# Binding a helical face of a YokE-like PH domain-containing protein

The surface covered by this binder combines hydrophobic side chains, small hydroxyl groups and charged residues, carried on helices and an N-terminal loop. It belongs to a YokE-like PH domain-containing protein from Actinomycetes. We follow a ranked series of variants of an 88-residue minibinder, each compared with the template, meaning the best design so far. All structures and outcomes here are computed, and none is measured.

Target sequence: MDRFSRTLLAAAAEAGLATITLSRHVPSLRRSIRSDDEVVLLAHCLRPDGQLSGDHLMLLTRRRLVVTKQSRVLGRVRLDMDTAVGELDDVRWSADPALPGVEFAFTAEDTRHRFWMDARHGKQVWRLDAMLAKLFRRPTLPVATLASFARGFI

Starting binder sequence: NDEEEEAEEDLEFFLYLLGKQLMEASENYHTPEEKEKGVGEIEDHFDSWPEINSPDQLDRVEEAVLENRDKIAPYLVEAILKFIEKRR

A model of the two together, with the target as the first chain:
Amino acid sequence: MDRFSRTLLAAAAEAGLATITLSRHVPSLRRSIRSDDEVVLLAHCLRPDGQLSGDHLMLLTRRRLVVTKQSRVLGRVRLDMDTAVGELDDVRWSADPALPGVEFAFTAEDTRHRFWMDARHGKQVWRLDAMLAKLFRRPTLPVATLASFARGFI
Amino acid sequence: NDEEEEAEEDLEFFLYLLGKQLMEASENYHTPEEKEKGVGEIEDHFDSWPEINSPDQLDRVEEAVLENRDKIAPYLVEAILKFIEKRR
Repeated sequence: MDRFSRTLLAAAAEAGLATITLSRHVPSLRRSIRSDDEVVLLAHCLRPDGQLSGDHLMLLTRRRLVVTKQSRVLGRVRLDMDTAVGELDDVRWSADPALPGVEFAFTAEDTRHRFWMDARHGKQVWRLDAMLAKLFRRPTLPVATLASFARGFI
Repeated sequence: NDEEEEAEEDLEFFLYLLGKQLMEASENYHTPEEKEKGVGEIEDHFDSWPEINSPDQLDRVEEAVLENRDKIAPYLVEAILKFIEKRR
């Protein structure tokens, strides 16, 4: 089993994704993914300003950001977004361990995109935050601005 | 070559996820409604992977199911074998 598949399975287990959900999305998620790529995170997500909240999955590797959507009407999975990580501009996120989840926003091809990424629990919120910070090199210097009271400083 | 390696990786991943779904359904689906859902989920798995369609691939899927049938609920074994034959 290749590096992508092994790291995808690990990320899916951490996210608590049902096996059938993963099976439905994998063929679309990996269309542009190399077998030697490494999954950074996988999360159930939605577009908060969208009217349909269907099953979206966000896959982030070191090279690619991929979002898939399962249609409520037909049940089919479609590619919503597939772009290189290096082509994302003005990447921002805000972690909320109480909900729990992470709001994630970026500009791609002159369009602003916003997603809500679900987390299973507060500990996973901080893992998502750390992975996004590692990948996008967000400064951690501002003292308590990240609201990490339970964990001390970031 | 790259196409043969990709096809092998596809089949391995397909089989891994199929096995997980079969074990989960066998352990958790007991009522007629739940069993119908389980059969539908297996059909969705096949439908999500159209690239698994060659005679050699389908023979390997069938072999894997039959070698492990004692771990799988009988109604799921029956359904899978029908889905495999439908693709042939």

The binder's first helix runs across the target from Met1 and Asp2, past Leu9, to Thr19 and Ile20. Its second helix and the following loop meet target Ile20, Ser23, Arg24, Val26, Pro27 and Arg30.

## 1. K20A

Binder Lys20, in the first helix, rests against target Thr19. With alanine in its place, predicted affinity falls. The design has no reliable bound pose, so its contacts cannot be read. Alanine is probably too short to cover the threonine as lysine does.

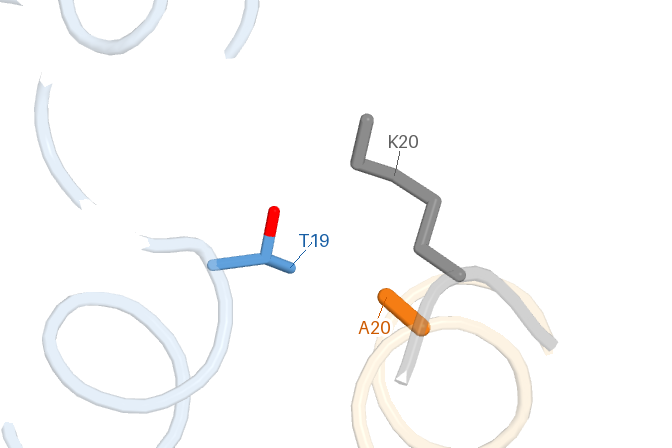
K20A beside target Thr19, with the old side chain in gray, the new one in orange and the target in blue. The close-ups each come from a single predicted structure, whose polar contacts are dashed; the discussion ignores those that don't recur across predictions.

## 2. Q21D

Next along the helix, binder Gln21 lies against target Thr19 and Ile20. Aspartate is disfavored by the calculation, and the binder's placement becomes uncertain. A shorter, charged side chain may be a poor neighbor for the hydrophobic Ile20.

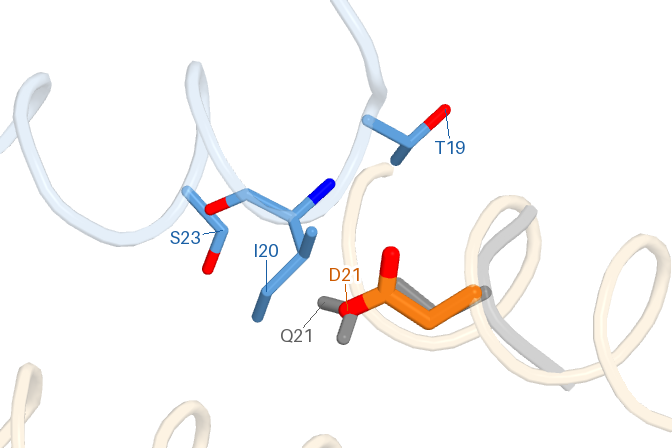
Q21D laid onto the template's pose, with target Thr19, Ile20 and Ser23.

## 3. F13L

Binder Phe13, in the first helix, sets its ring among target Ser5, Leu8, Leu9 and Val26. The leucine design scores far above the start and becomes the template.

Leu13 touches only target Leu9, but its neighbors gain contacts. Binder Glu9 now leans on target Met1 and hydrogen-bonds to the backbone of Asp2, while binder Glu12 bonds to the backbone of Met1. Removing the rigid ring plausibly lets the helix settle against the target's N-terminus.

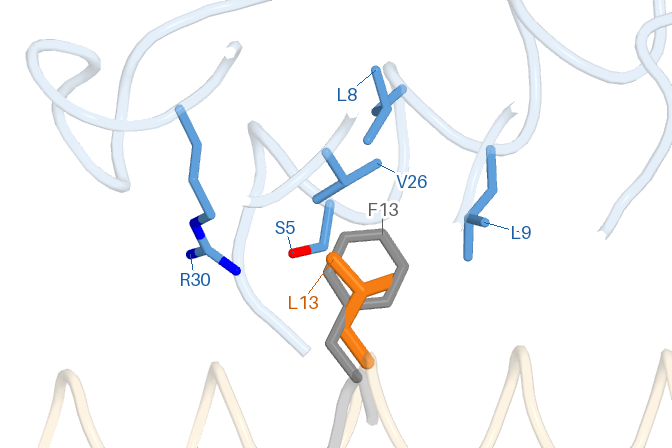
F13L with target Ser5, Leu8, Leu9, Val26 and Arg30.

## 4. A64F

Binder Ala64 sits in the third helix and makes no lasting contact with the target. Predicted affinity rises with phenylalanine, and the mutation is carried forward alongside F13L. Phe64 has no stable target contact either, although binder Lys20 gains a hydrogen bond to target Thr19. An effect on the binder's own packing is possible, but the contacts do not establish a cause.

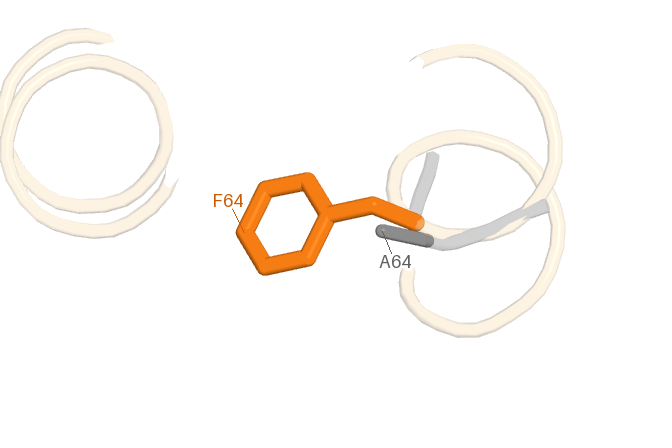
A64F, with no target residue near enough to draw.

## 5. W49F

Binder Trp49, in the loop after the second helix, hydrogen-bonds to the side chain and backbone of target Ser23 and lies over Val26, Pro27 and Arg30. The calculation strongly disfavors phenylalanine here and yields no dependable pose. Phenylalanine is still aromatic, but it lacks both the breadth and the NH donor of an indole, and either loss could matter.

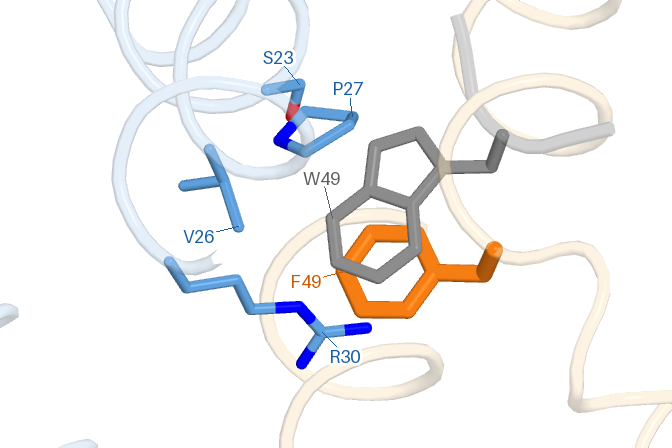
W49F with target Ser23, Val26, Pro27 and Arg30.

## 6. Y16L

In the first helix, binder Tyr16 covers target Met1 and Leu9. The leucine design scores below the template. Leu16 keeps both partners, yet binder Glu9 loses its Met1 packing and its bond to the Asp2 backbone, and binder Asp10 no longer rests on target Arg30. The larger ring may help hold the helix where its neighbors can engage.

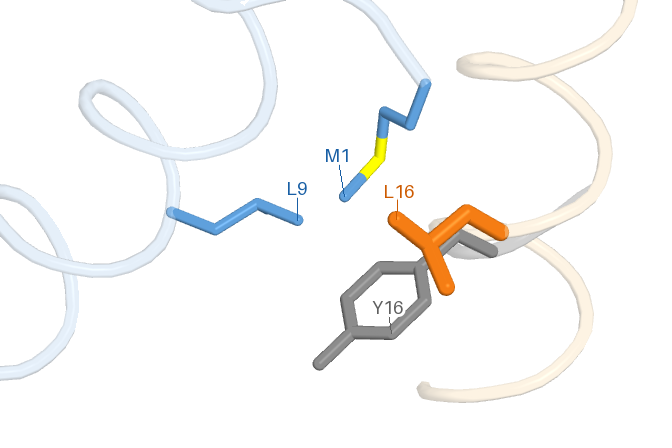
Y16L beside target Met1 and Leu9.

## 7. L13M

Binder Leu13 touches target Leu9. Exchanging it for methionine leaves predicted affinity about level, and the template keeps leucine. Met13 reaches target Ser5 as well as Leu9, while target Arg30 loses its packing with binder Asp10 and Trp49 and its salt bridge to binder Glu51. The site appears to accept a flexible hydrophobic chain of roughly leucine's size.

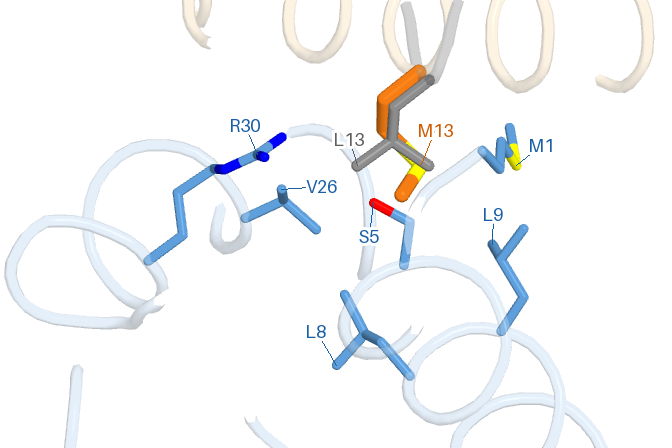
L13M among target Met1, Ser5, Leu8, Leu9, Val26 and Arg30.

## 8. L17S

Binder Leu17, in the first helix, presses against target Ser23 near the middle of the interface. Predicted affinity falls steeply when it becomes serine. No trustworthy pose emerges. A small polar residue probably leaves a gap in the packing, and serine is also a poorer helix former than leucine.

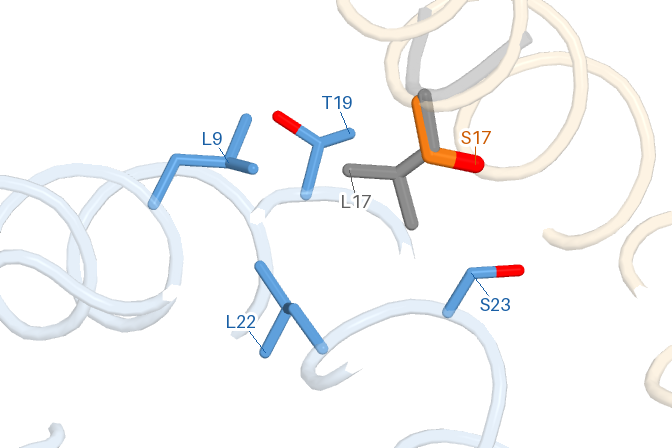
L17S laid onto the template's pose, with target Leu9, Thr19, Leu22 and Ser23.

## 9. E41A

From the second helix, binder Glu41 lies alongside target Ile20. The alanine design scores far below the template, and Ala41 only grazes the isoleucine. Glutamate's methylene groups can supply nonpolar packing, so lost reach is a likely cause, though a role for the charge cannot be excluded.

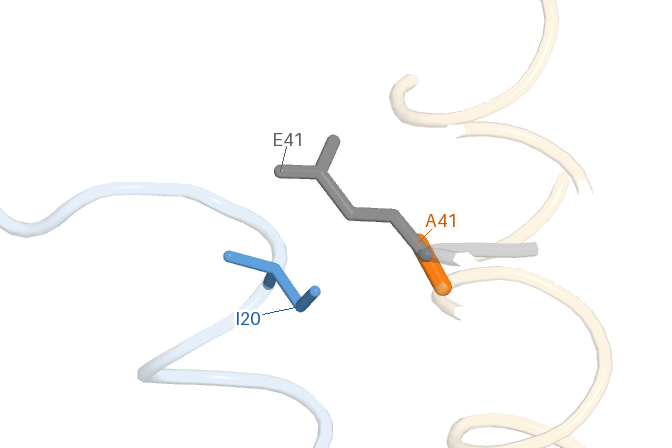
E41A next to target Ile20.

## 10. S48I

Binder Ser48, at the end of the second helix, makes only glancing contact with target Ser23, Arg24 and Pro27. Isoleucine is heavily disfavored by the calculation, which cannot place the binder with confidence. A bulky, branched side chain may crowd the target helix or disturb binder Trp49 next door. Light contact does not necessarily mean spare room.

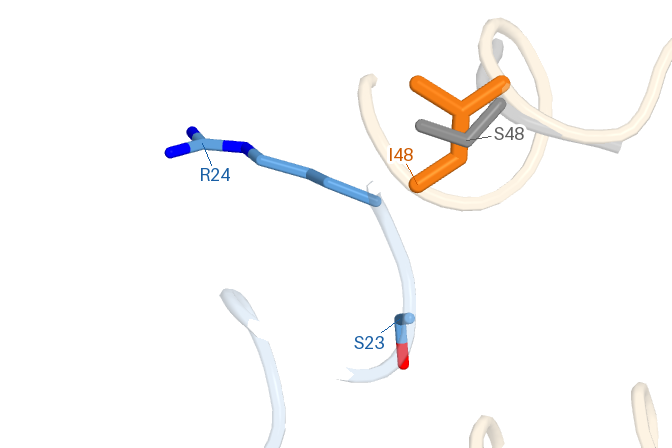
S48I with target Ser23 and Arg24.

## 11. K20V

In the current template, binder Lys20 both touches target Thr19 and hydrogen-bonds to it. Predicted affinity falls with valine.

Val20 keeps the packing, and binder Leu17 now meets Thr19 too, but the hydrogen bond is gone. Target Arg30 loses the same contacts as in L13M, where there is no clear net cost. Taken with K20A, this suggests that the position benefits from lysine's length and polar tip.

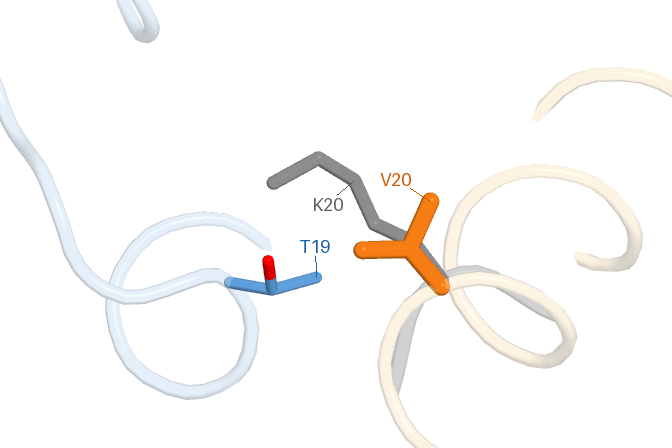
K20V beside target Thr19.

## 12. E24H

Binder Glu24, in the first helix, also hydrogen-bonds to target Thr19. With histidine, the design lands far below the template. His24 finds no consistent partner, binder Lys20 loses its own bond to Thr19, and binder Asp10 loses packing against target Arg30. The carboxylate may both accept a bond from the threonine and orient the lysine one turn away.

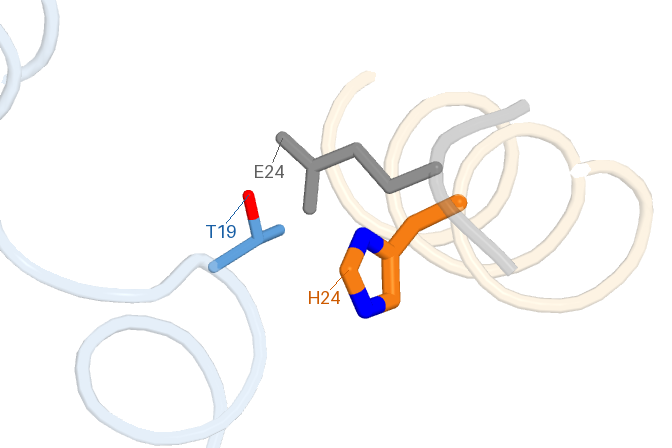
E24H near target Thr19.

## 13. E9F

Binder Glu9, early in the first helix, touches target Met1 and Asp2 and bonds to the Asp2 backbone, with the two negative side chains close together. On mutation to phenylalanine, predicted affinity falls sharply.

Phe9 contacts target Asp2 and Arg30, and binder Glu6 gains a salt bridge to Arg30. However, the backbone bonds from binder positions 9 and 12 disappear, as does the packing of binder Asp10 and Trp49 against Arg30. These interactions seem to be worth more than relief from charge repulsion.

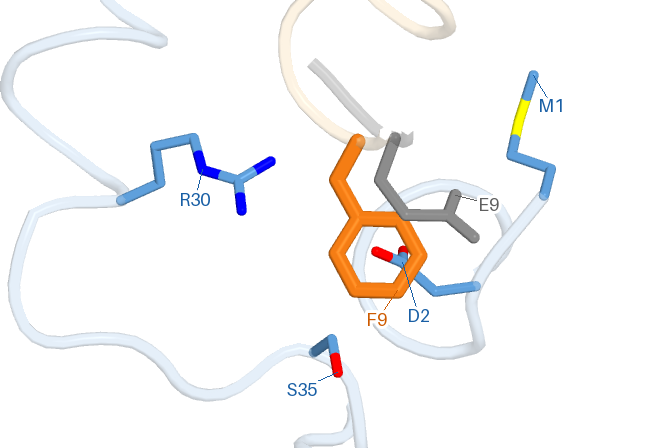
E9F with target Met1, Asp2, Arg30 and Ser35.

## 14. E24Q

This mutation turns binder Glu24, the hydrogen-bond partner of target Thr19, into an amide of similar shape. The calculation disfavors it. Gln24 merely brushes Thr19, binder Lys20 again loses its bond there, and binder Asp10 and Trp49 lose packing with target Arg30. Since histidine and glutamine both disrupt the Thr19 bonds, the negative charge probably matters.

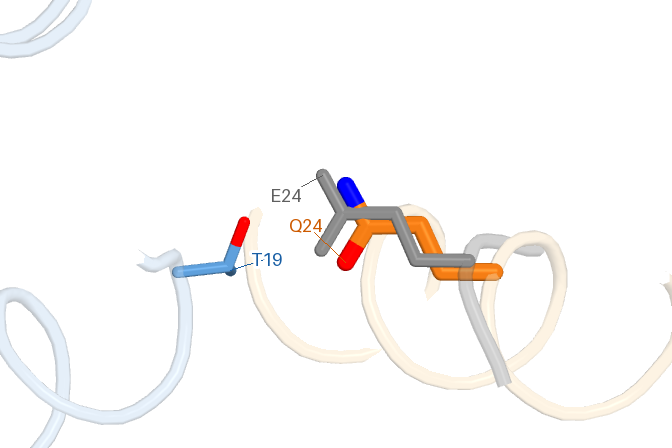
E24Q near target Thr19.

## 15. Y16M

Here methionine replaces binder Tyr16, which spans target Met1 and Leu9. The design scores below the template. Met16 retains only the Met1 contact. Also lost are the bonds from binder Glu12 to target Met1 and from binder Lys20 to target Thr19, along with binder Asp10's packing on target Arg30. As with leucine, a nonaromatic chain seems less able to seat the helix.

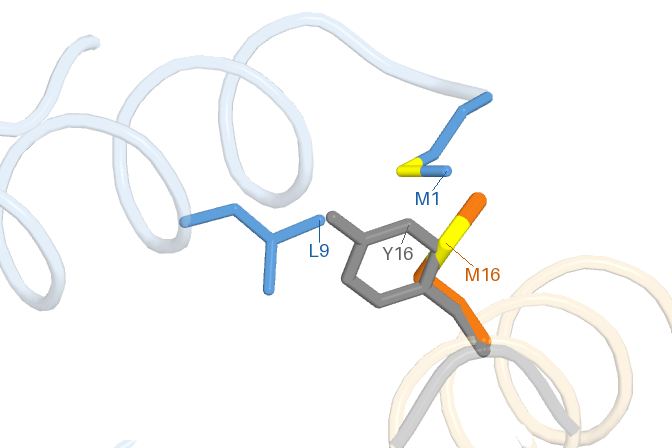
Y16M beside target Met1 and Leu9.

## 16. L13F

Binder Leu13, in contact with target Leu9, returns to phenylalanine, now with Phe64 present. Predicted affinity falls by a wide margin. The ring again meets target Ser5, Leu8, Leu9 and Val26, but binder Glu9 and Glu12 give up the N-terminal contacts gained with F13L. A residue can apparently touch more of the target while worsening the fit of the whole helix.

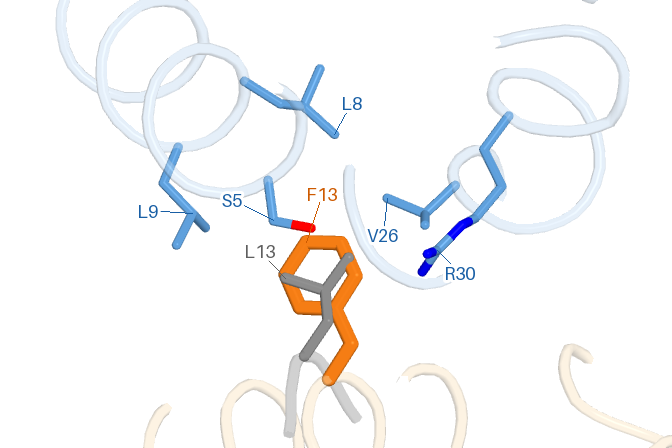
L13F with target Ser5, Leu8, Leu9, Val26 and Arg30.

## 17. H45M

Binder His45, in the second helix, hydrogen-bonds to target Ser23. Methionine is favored by the calculation and enters the template. Met45 lies against target Ile20 and Ser23, while binder Gln21 trades its packing on target Thr19 for a hydrogen bond to the Ile20 backbone. The added nonpolar contact and the new bond likely outweigh the histidine's lost interaction.

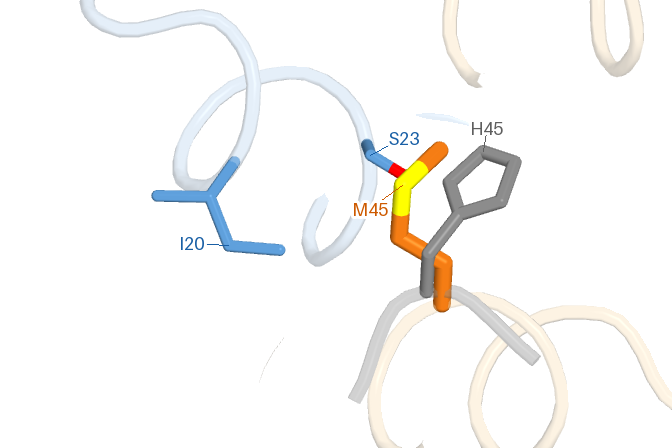
H45M with target Ile20 and Ser23.

## What this target wants from a binder

The best design of the series is F13L+H45M+A64F. It scores far above the start, and its interface is predicted with confidence.

Final binder sequence: NDEEEEAEEDLELFLYLLGKQLMEASENYHTPEEKEKGVGEIEDMFDSWPEINSPDQLDRVEEFVLENRDKIAPYLVEAILKFIEKRR

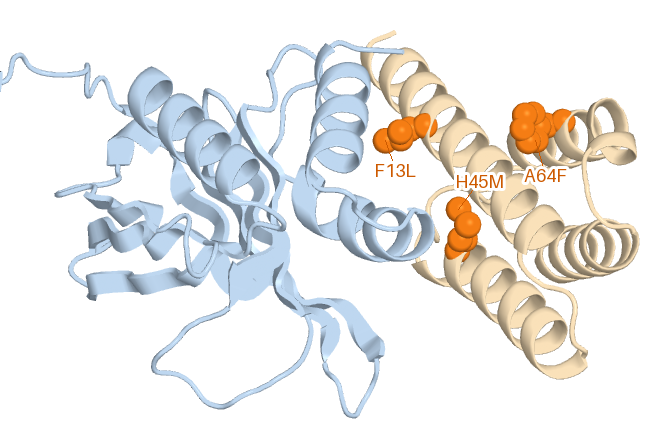
The final complex, with the target in pale blue, the binder in pale orange and the side chains changed by F13L+H45M+A64F as orange spheres.

At the target's N-terminus, the predictions favor binder Glu9 and Glu12 bonding to the backbone, with aromatic Tyr16 over target Met1 and Leu9. Binder position 13 does best with a medium hydrophobic chain, leucine or methionine. Phenylalanine is to be avoided at both 9 and 13.

Around target Thr19 and Ile20, they favor long polar side chains on the binder: Lys20, Gln21, Glu24 and Glu41. Shortening positions 20, 21 or 41, or removing the charge at 24, lowers predicted affinity.

Around target Ser23, they favor nonpolar packing from binder Leu17 and Met45, the hydrogen-bonding indole of Trp49, and small serine over bulky isoleucine at 48. Binder Asp10 and Asp44 form salt bridges with target Arg30 and Arg24, respectively, though no mutation tests them. Away from the interface, binder Phe64 is favored for reasons that remain unclear. Overall, the predictions favor side chains that fit their own site while leaving their neighbors' hydrogen bonds to the target intact.